# Substitutions in a minibinder against an ArsR family regulator

The target was an ArsR family transcriptional regulator from Pseudomonadota, or possibly one domain of it. Its binding site comprised a largely hydrophobic loop, neighbouring strands bearing both polar and apolar side chains, and a few helical residues.

Target sequence: MPDYNQHMAGHRRLNILNLLDNALVYTLNEVDVKAQLAALGQNVSTDTLRGDLQWLHEQGLVYAKHEAGIWVTTLTSRGGDVRMGLSEVPGVARPEPK

Starting sequence of the 91-residue minibinder: SDEGSSEDDERLSKEFVKEVLKQNEKKIIKKVKNGITEEEITNLFVKHFEKNRSFYMKEYLPGLGKNGFPELIKQLKIEIDKKLKEIKAKQ

Here is the predicted structure of the unmutated complex.
Amino acid sequence: MPDYNQHMAGHRRLNILNLLDNALVYTLNEVDVKAQLAALGQNVSTDTLRGDLQWLHEQGLVYAKHEAGIWVTTLTSRGGDVRMGLSEVPGVARPEPK
Amino acid sequence: SDEGSSEDDERLSKEFVKEVLKQNEKKIIKKVKNGITEEEITNLFVKHFEKNRSFYMKEYLPGLGKNGFPELIKQLKIEIDKKLKEIKAKQ
Repeated sequence: MPDYNQHMAGHRRLNILNLLDNALVYTLNEVDVKAQLAALGQNVSTDTLRGDLQWLHEQGLVYAKHEAGIWVTTLTSRGGDVRMGLSEVPGVARPEPK
Repeated sequence: SDEGSSEDDERLSKEFVKEVLKQNEKKIIKKVKNGITEEEITNLFVKHFEKNRSFYMKEYLPGLGKNGFPELIKQLKIEIDKKLKEIKAKQ
């Protein structure tokens, strides 16, 4: 069974995908992602956030790059499917049914 | 090769912007329904590209010359106007 930390990371990753979905051009830099996560009550270090972004990138759910000293991240089609519940990826929480 | 020619910058910028607006069409429609003006939505997109200029120029538009970013902004304004006219004609 996933532990508490893996469970919390799964929800944080889903929130990141949702934030990117709401963003213009499906793209946010890490300062914006961190601020928007904090507004949802998910205050995380820059290192933790970059870990999630890299992990999501490795799964093909986002495209994350380090440009000019800051990470910028774009949602992929697959990341869009996962946030909607059309696909599942272990490590991302499933969206709640409406 | 003809890196950074004005005609290549226009073509590449236009192709990229058309795809961006296609992918954002639902968001644009929602904002239009909520009363956004053309000036306001144009400013949102311009500010977004200005904030993330290095990322877009390096990752999506490496073929643009030194005048490429101004051309991108020019095409963005043109294509937003076209997109808004299309959306309003559908309503």

The binder's first helix lay against the target loop from Ala23 to Tyr26, while its second helix spanned both that loop and the strands. All structures and outcomes were computed rather than measured, each effect coming from a comparison of predicted interfaces. Every mutant was made from, and compared with, the best design so far, termed the baseline.

## Phenylalanine 55 to valine

Binder Phe55, in the second helix, rested against target Lys65, Glu67 and Val72. With valine there, the binder was expected to bind far less avidly than the baseline. No reliable pose emerged, so the cause was uncertain, but the short valine probably could not cover the same surface as a ring.

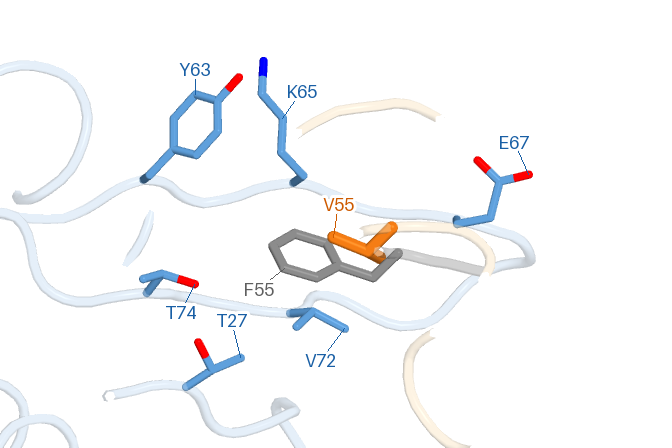
Phenylalanine 55 to valine beside target Lys65, Glu67 and Val72, with the old side chain gray, the new one orange and target residues blue. Dashes in these pictures mark polar contacts in a single prediction; the text counts only contacts that most of the models share.

## Glutamate 59 to leucine

In the second helix, binder Glu59 hydrogen-bonded to target Tyr63, touched Lys65 and lay near the like-charged Glu67. Computationally, the leucine mutant bound unfavorably compared with the baseline. Leucine retained only packing against Tyr63, suggesting that the lost contacts outweighed any relief of charge repulsion.

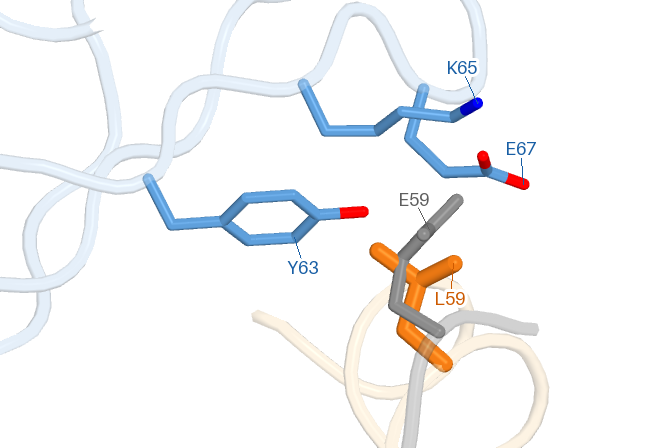
Glutamate 59 to leucine, with target Tyr63, Lys65 and Glu67.

## Histidine 48 to tyrosine

Binder His48, in the second helix, nestled against target Leu24, Val25 and Thr27. With tyrosine, the binder's predicted hold on the target loosened greatly. The complex could not be modelled with confidence, perhaps because the larger ring did not fit.

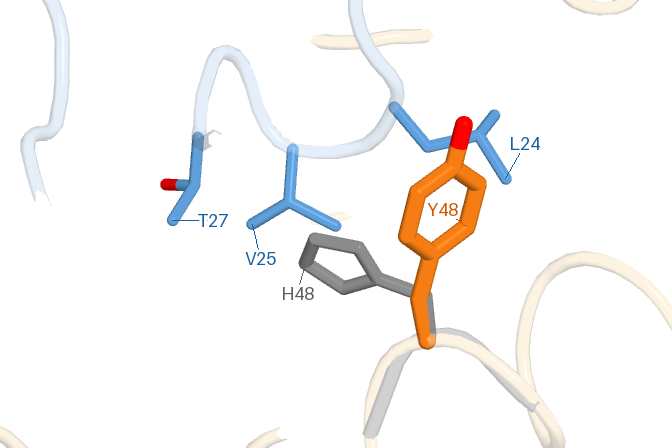
Histidine 48 to tyrosine, overlaid on the earlier design's pose, with target Leu24, Val25 and Thr27.

## Phenylalanine 55 to tyrosine

This substitution added a hydroxyl to binder Phe55, whose ring contacted target Lys65, Glu67 and Val72. Our calculations indicated that it favored complex formation, and the mutant became the baseline. Tyrosine kept those contacts, reached target Tyr63 and hydrogen-bonded to Thr74. The gain probably came from adding a polar anchor while preserving aromatic packing.

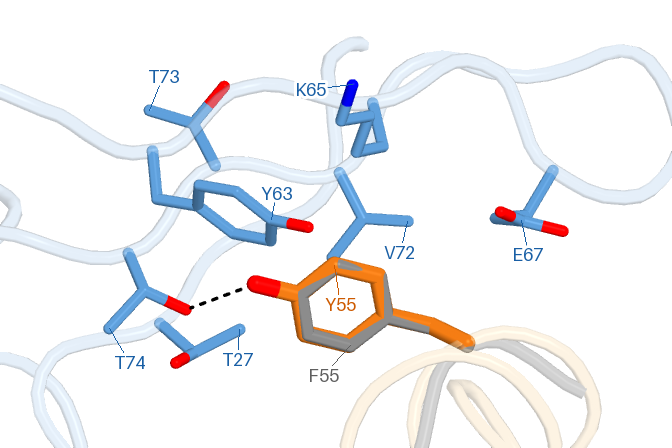
Phenylalanine 55 to tyrosine, with target Tyr63, Lys65, Glu67, Val72 and Thr74.

## Lysine 27 to tryptophan

From the first helix, binder Lys27 hydrogen-bonded to the backbone of target Asp21 and Ala23 and touched Asn22 and Tyr26. The tryptophan mutant was predicted to bind far less avidly than the baseline. Its indole contacted only target Leu24, and presumably could not replace an amine able to bridge backbone carbonyls.

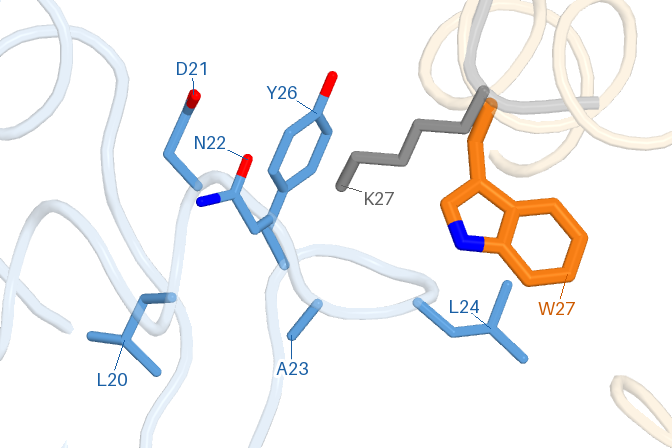
Lysine 27 to tryptophan, with target Asp21, Asn22, Ala23, Leu24 and Tyr26.

## Phenylalanine 49 to histidine

Binder Phe49, in the second helix, leaned on target Val25. In the calculations, the histidine mutant bound less favorably than the baseline. Histidine only grazed Val25, and binder Tyr56 also lost contact with it. A smaller, more polar ring appeared to be a poor partner for this apolar side chain.

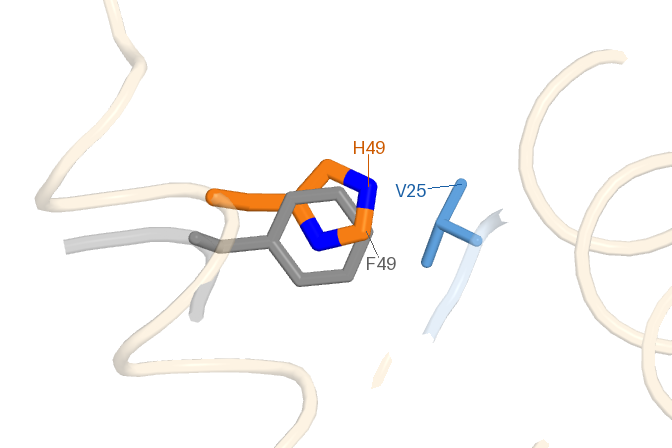
Phenylalanine 49 to histidine, with target Val25.

## Leucine 44 to histidine

Binder Leu44, in the second helix, made only glancing contact with target Leu24. With histidine, the modelled hold on the target loosened. His44 packed against Leu24, and binder His48, Asn52 and Glu59 gained polar contacts with target Leu24, Asn29 and Lys65, respectively. However, binder Gln23, Asn24 and Lys27 lost their hydrogen bonds to target Tyr26, Val25 and Ala23, suggesting that the first helix's attachment to the loop mattered more.

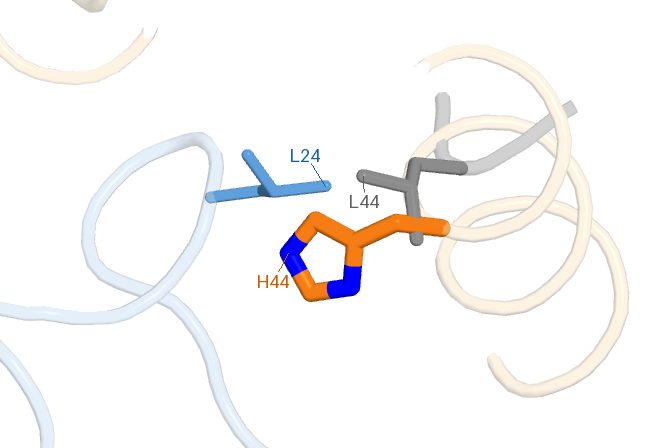
Leucine 44 to histidine, with target Leu24.

## Asparagine 24 to tryptophan

Binder Asn24, in the first helix, hydrogen-bonded to the backbone of target Val25. Our calculations indicated that tryptophan disfavored complex formation. It bonded instead to the backbone of target Ala23 and lay against Ala23, Leu24 and Tyr26. Binder Lys27 lost its own bond to Ala23 while gaining a salt bridge to target Asp21. The new contacts apparently did not compensate for disturbing the original backbone bonds.

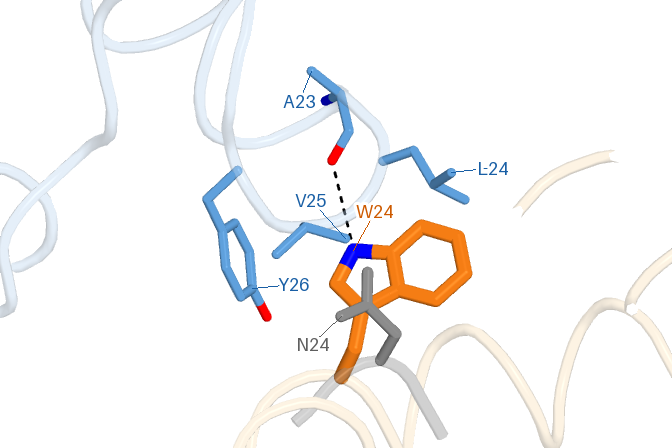
Asparagine 24 to tryptophan, with target Ala23, Leu24, Val25 and Tyr26.

## Glutamate 59 to asparagine

In the baseline, binder Glu59 hydrogen-bonded to target Tyr63 and touched Lys65 and the similarly charged Glu67. The asparagine mutant was expected to bind more avidly, and it became the baseline. Asn59 kept the Tyr63 bond and Lys65 contact and hydrogen-bonded to Glu67, although binder Tyr56 lost contact with target Val25. The neutral amide probably relieved repulsion while preserving the hydrogen bonding that leucine could not offer.

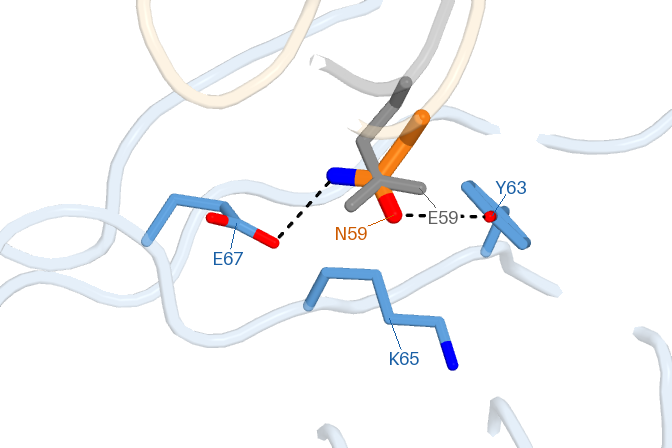
Glutamate 59 to asparagine, with target Tyr63, Lys65 and Glu67.

## Lysine 27 to methionine

Binder Lys27 still bonded to the backbone of target Asp21 and Ala23 and rested on Tyr26. Computationally, the methionine mutant bound unfavorably compared with the baseline. Like tryptophan, methionine touched only target Leu24. Because it resembles lysine in size and flexibility, the missing amine was the likely cause.

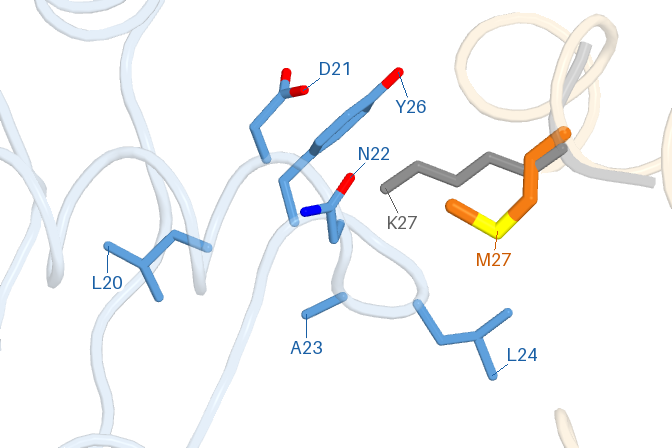
Lysine 27 to methionine, with target Asp21, Ala23, Leu24 and Tyr26.

## Tyrosine 55 to phenylalanine

Binder Tyr55 contacted target Tyr63, Lys65, Glu67 and Val72 and hydrogen-bonded to Thr74. With phenylalanine restored, the predicted hold loosened. The ring kept all its packing partners but lacked the Thr74 bond, pointing to the hydroxyl as tyrosine's advantage.

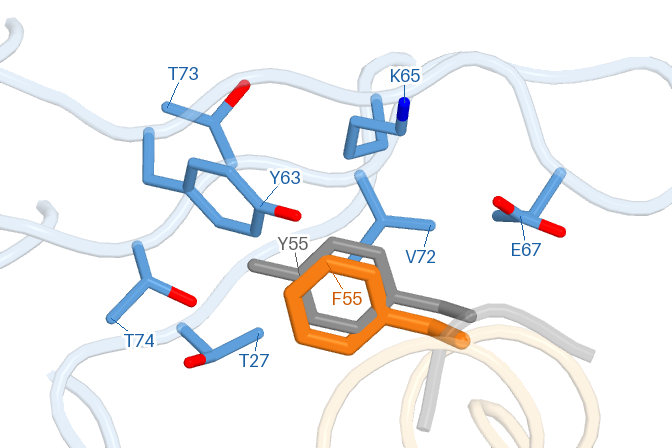
Tyrosine 55 to phenylalanine, with target Tyr63, Lys65, Glu67, Val72 and Thr74.

## Lysine 31 to methionine

Binder Lys31, in the first helix, had no persistent contact with the target. Our calculations indicated that methionine favored complex formation, and this mutant became the baseline. Met31 merely brushed target Leu24. An apolar residue may have suited that neighbourhood, but so light a contact did not fully explain the gain.

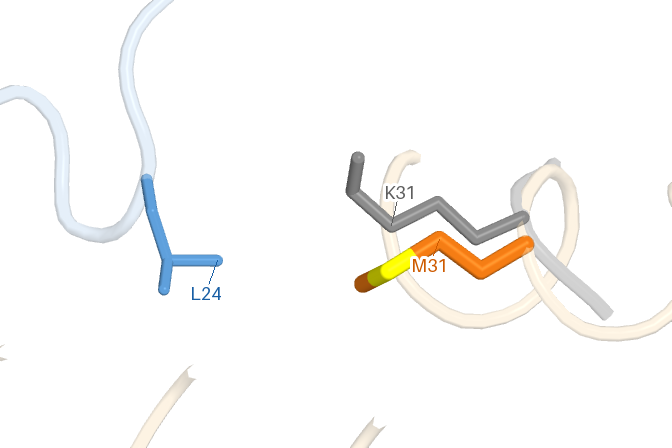
Lysine 31 to methionine, with target Leu24.

## Tyrosine 60 to isoleucine

Binder Tyr60, in the second helix, lay against target Tyr63. The isoleucine mutant was predicted to bind about as avidly as the baseline, which was retained. Isoleucine preserved the contact, suggesting that a ring was unnecessary. Elsewhere, binder Lys27 gained contact with target Asn22, while binder His48 lost contact with target Leu24 and binder Tyr56 lost its hydrogen bond to target Thr27.

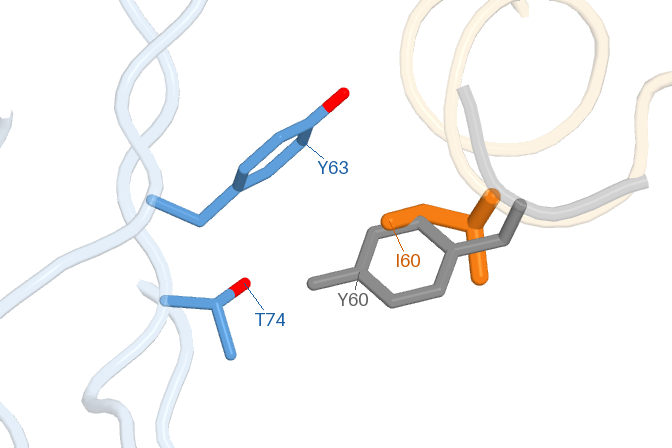
Tyrosine 60 to isoleucine, with target Tyr63 and Thr74.

## Isoleucine 80 to methionine

Binder Ile80, in the third helix, made no lasting contact with the target. Computationally, the methionine mutant bound comparably to the baseline and was not carried forward. Met80 also stayed clear of the target, which probably explained the result, although binder Phe49 lost its packing against target Val25.

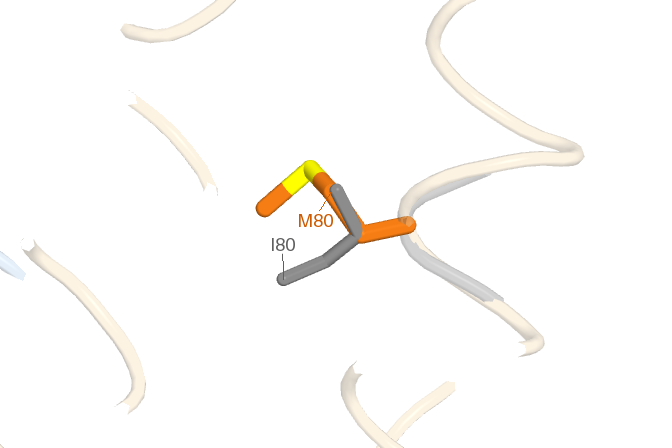
Isoleucine 80 to methionine, with no target residue near enough to be drawn.

## Lysine 58 to histidine

Binder Lys58, in the second helix, lay against target Glu67 and formed a salt bridge with it. With histidine, the modelled hold was essentially unchanged, and lysine was kept. His58 still touched Glu67 and formed a hydrogen bond to it, apparently an adequate replacement for the ion pair.

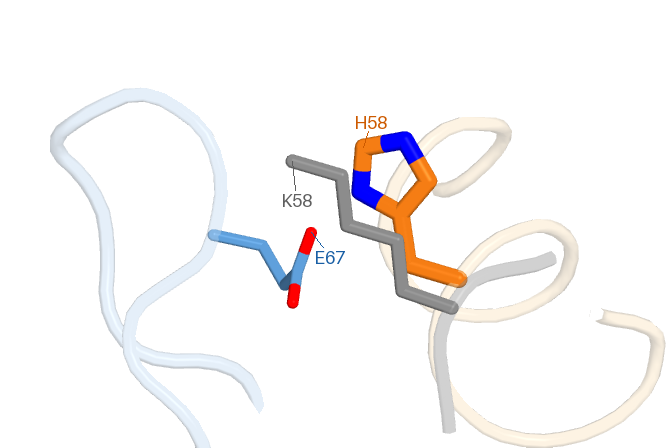
Lysine 58 to histidine, with target Glu67.

## Histidine 48 to glycine

This substitution removed the side chain of binder His48, which contacted target Leu24, Val25 and Thr27. Our calculations indicated that it strongly disfavored complex formation. No dependable pose was obtained, but glycine presumably sacrificed that packing and may have destabilized the helix. Together with the tyrosine mutant, this suggested a need for a closely fitting side chain.

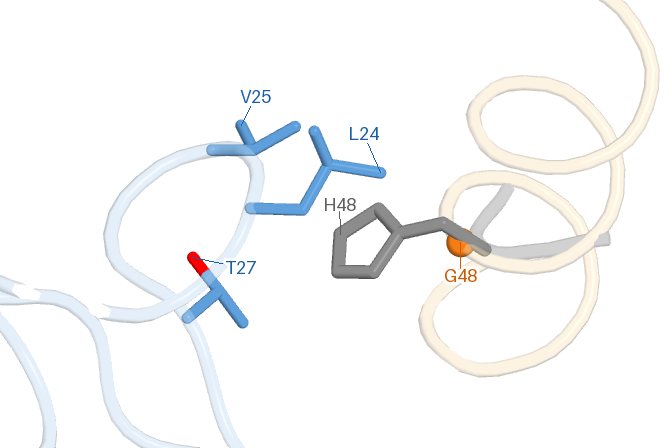
Histidine 48 to glycine, overlaid on the earlier design's pose, with target Leu24, Val25 and Thr27.

## Tyrosine 55 to phenylalanine alongside methionine 31

In the baseline carrying Met31, binder Tyr55 hydrogen-bonded to both target Thr74 and the backbone of Tyr63. The phenylalanine mutant was expected to bind less avidly. It still packed against target Tyr63, Lys65, Glu67 and Val72 but made neither bond, again implicating the hydroxyl.

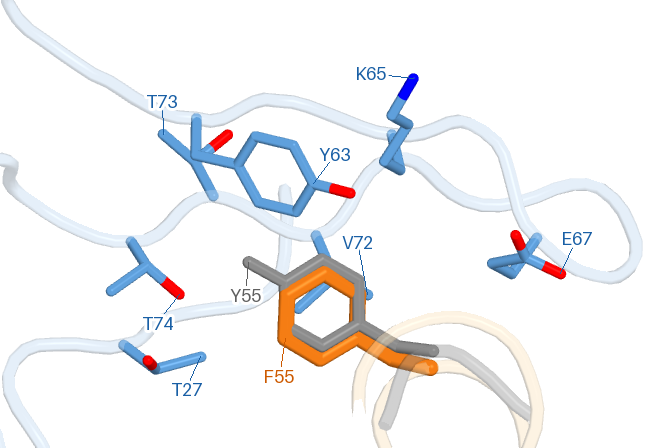
Tyrosine 55 to phenylalanine, with target Tyr63, Lys65, Glu67, Val72 and Thr74.

## The combined substitutions

The best design carried lysine 31 to methionine, phenylalanine 55 to tyrosine and glutamate 59 to asparagine. Its interface was modelled with confidence, and its predicted binding was far more favorable than that of the starting design.

Its sequence was: SDEGSSEDDERLSKEFVKEVLKQNEKKIIKMVKNGITEEEITNLFVKHFEKNRSYYMKNYLPGLGKNGFPELIKQLKIEIDKKLKEIKAKQ

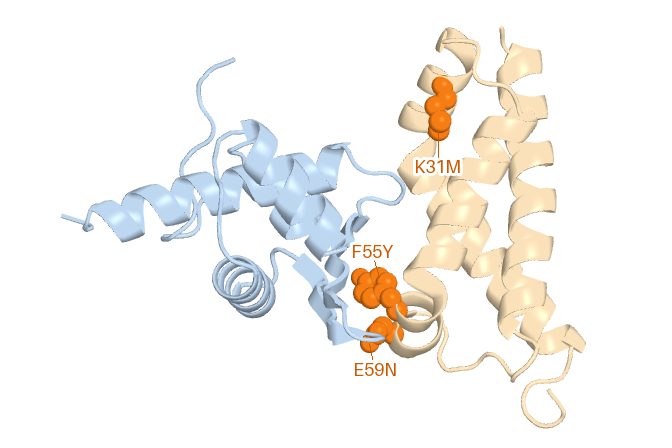
The whole final complex, with the target pale blue, the binder pale orange and side chains that differ from the start as orange spheres.

At the target loop, the predictions favored hydrogen bonds to the backbone combined with close packing around Leu24 and Val25. Binder Gln23, Asn24 and Lys27 supplied the bonds, with a small amide preferred at position 24 and an amine at 27. Binder Val20, Phe45, His48 and Phe49 supplied the packing, with a compact ring preferred at 48 and an apolar one at 49. Nearby, methionine was favored over lysine at 31.

At the target strands, the predictions favored tyrosine at binder position 55, which both covered the surface and bonded to target Thr74, and a neutral amide at 59 that engaged target Tyr63 and Glu67. Binder positions 58, 60 and 80 each tolerated the alternative tested. The calculations argued against bulky rings at 24 and 27, loss of the amine at 27, histidine at 44 or 49, a larger or absent side chain at 48, loss of the ring or hydroxyl at 55, and an acidic or purely apolar residue at 59.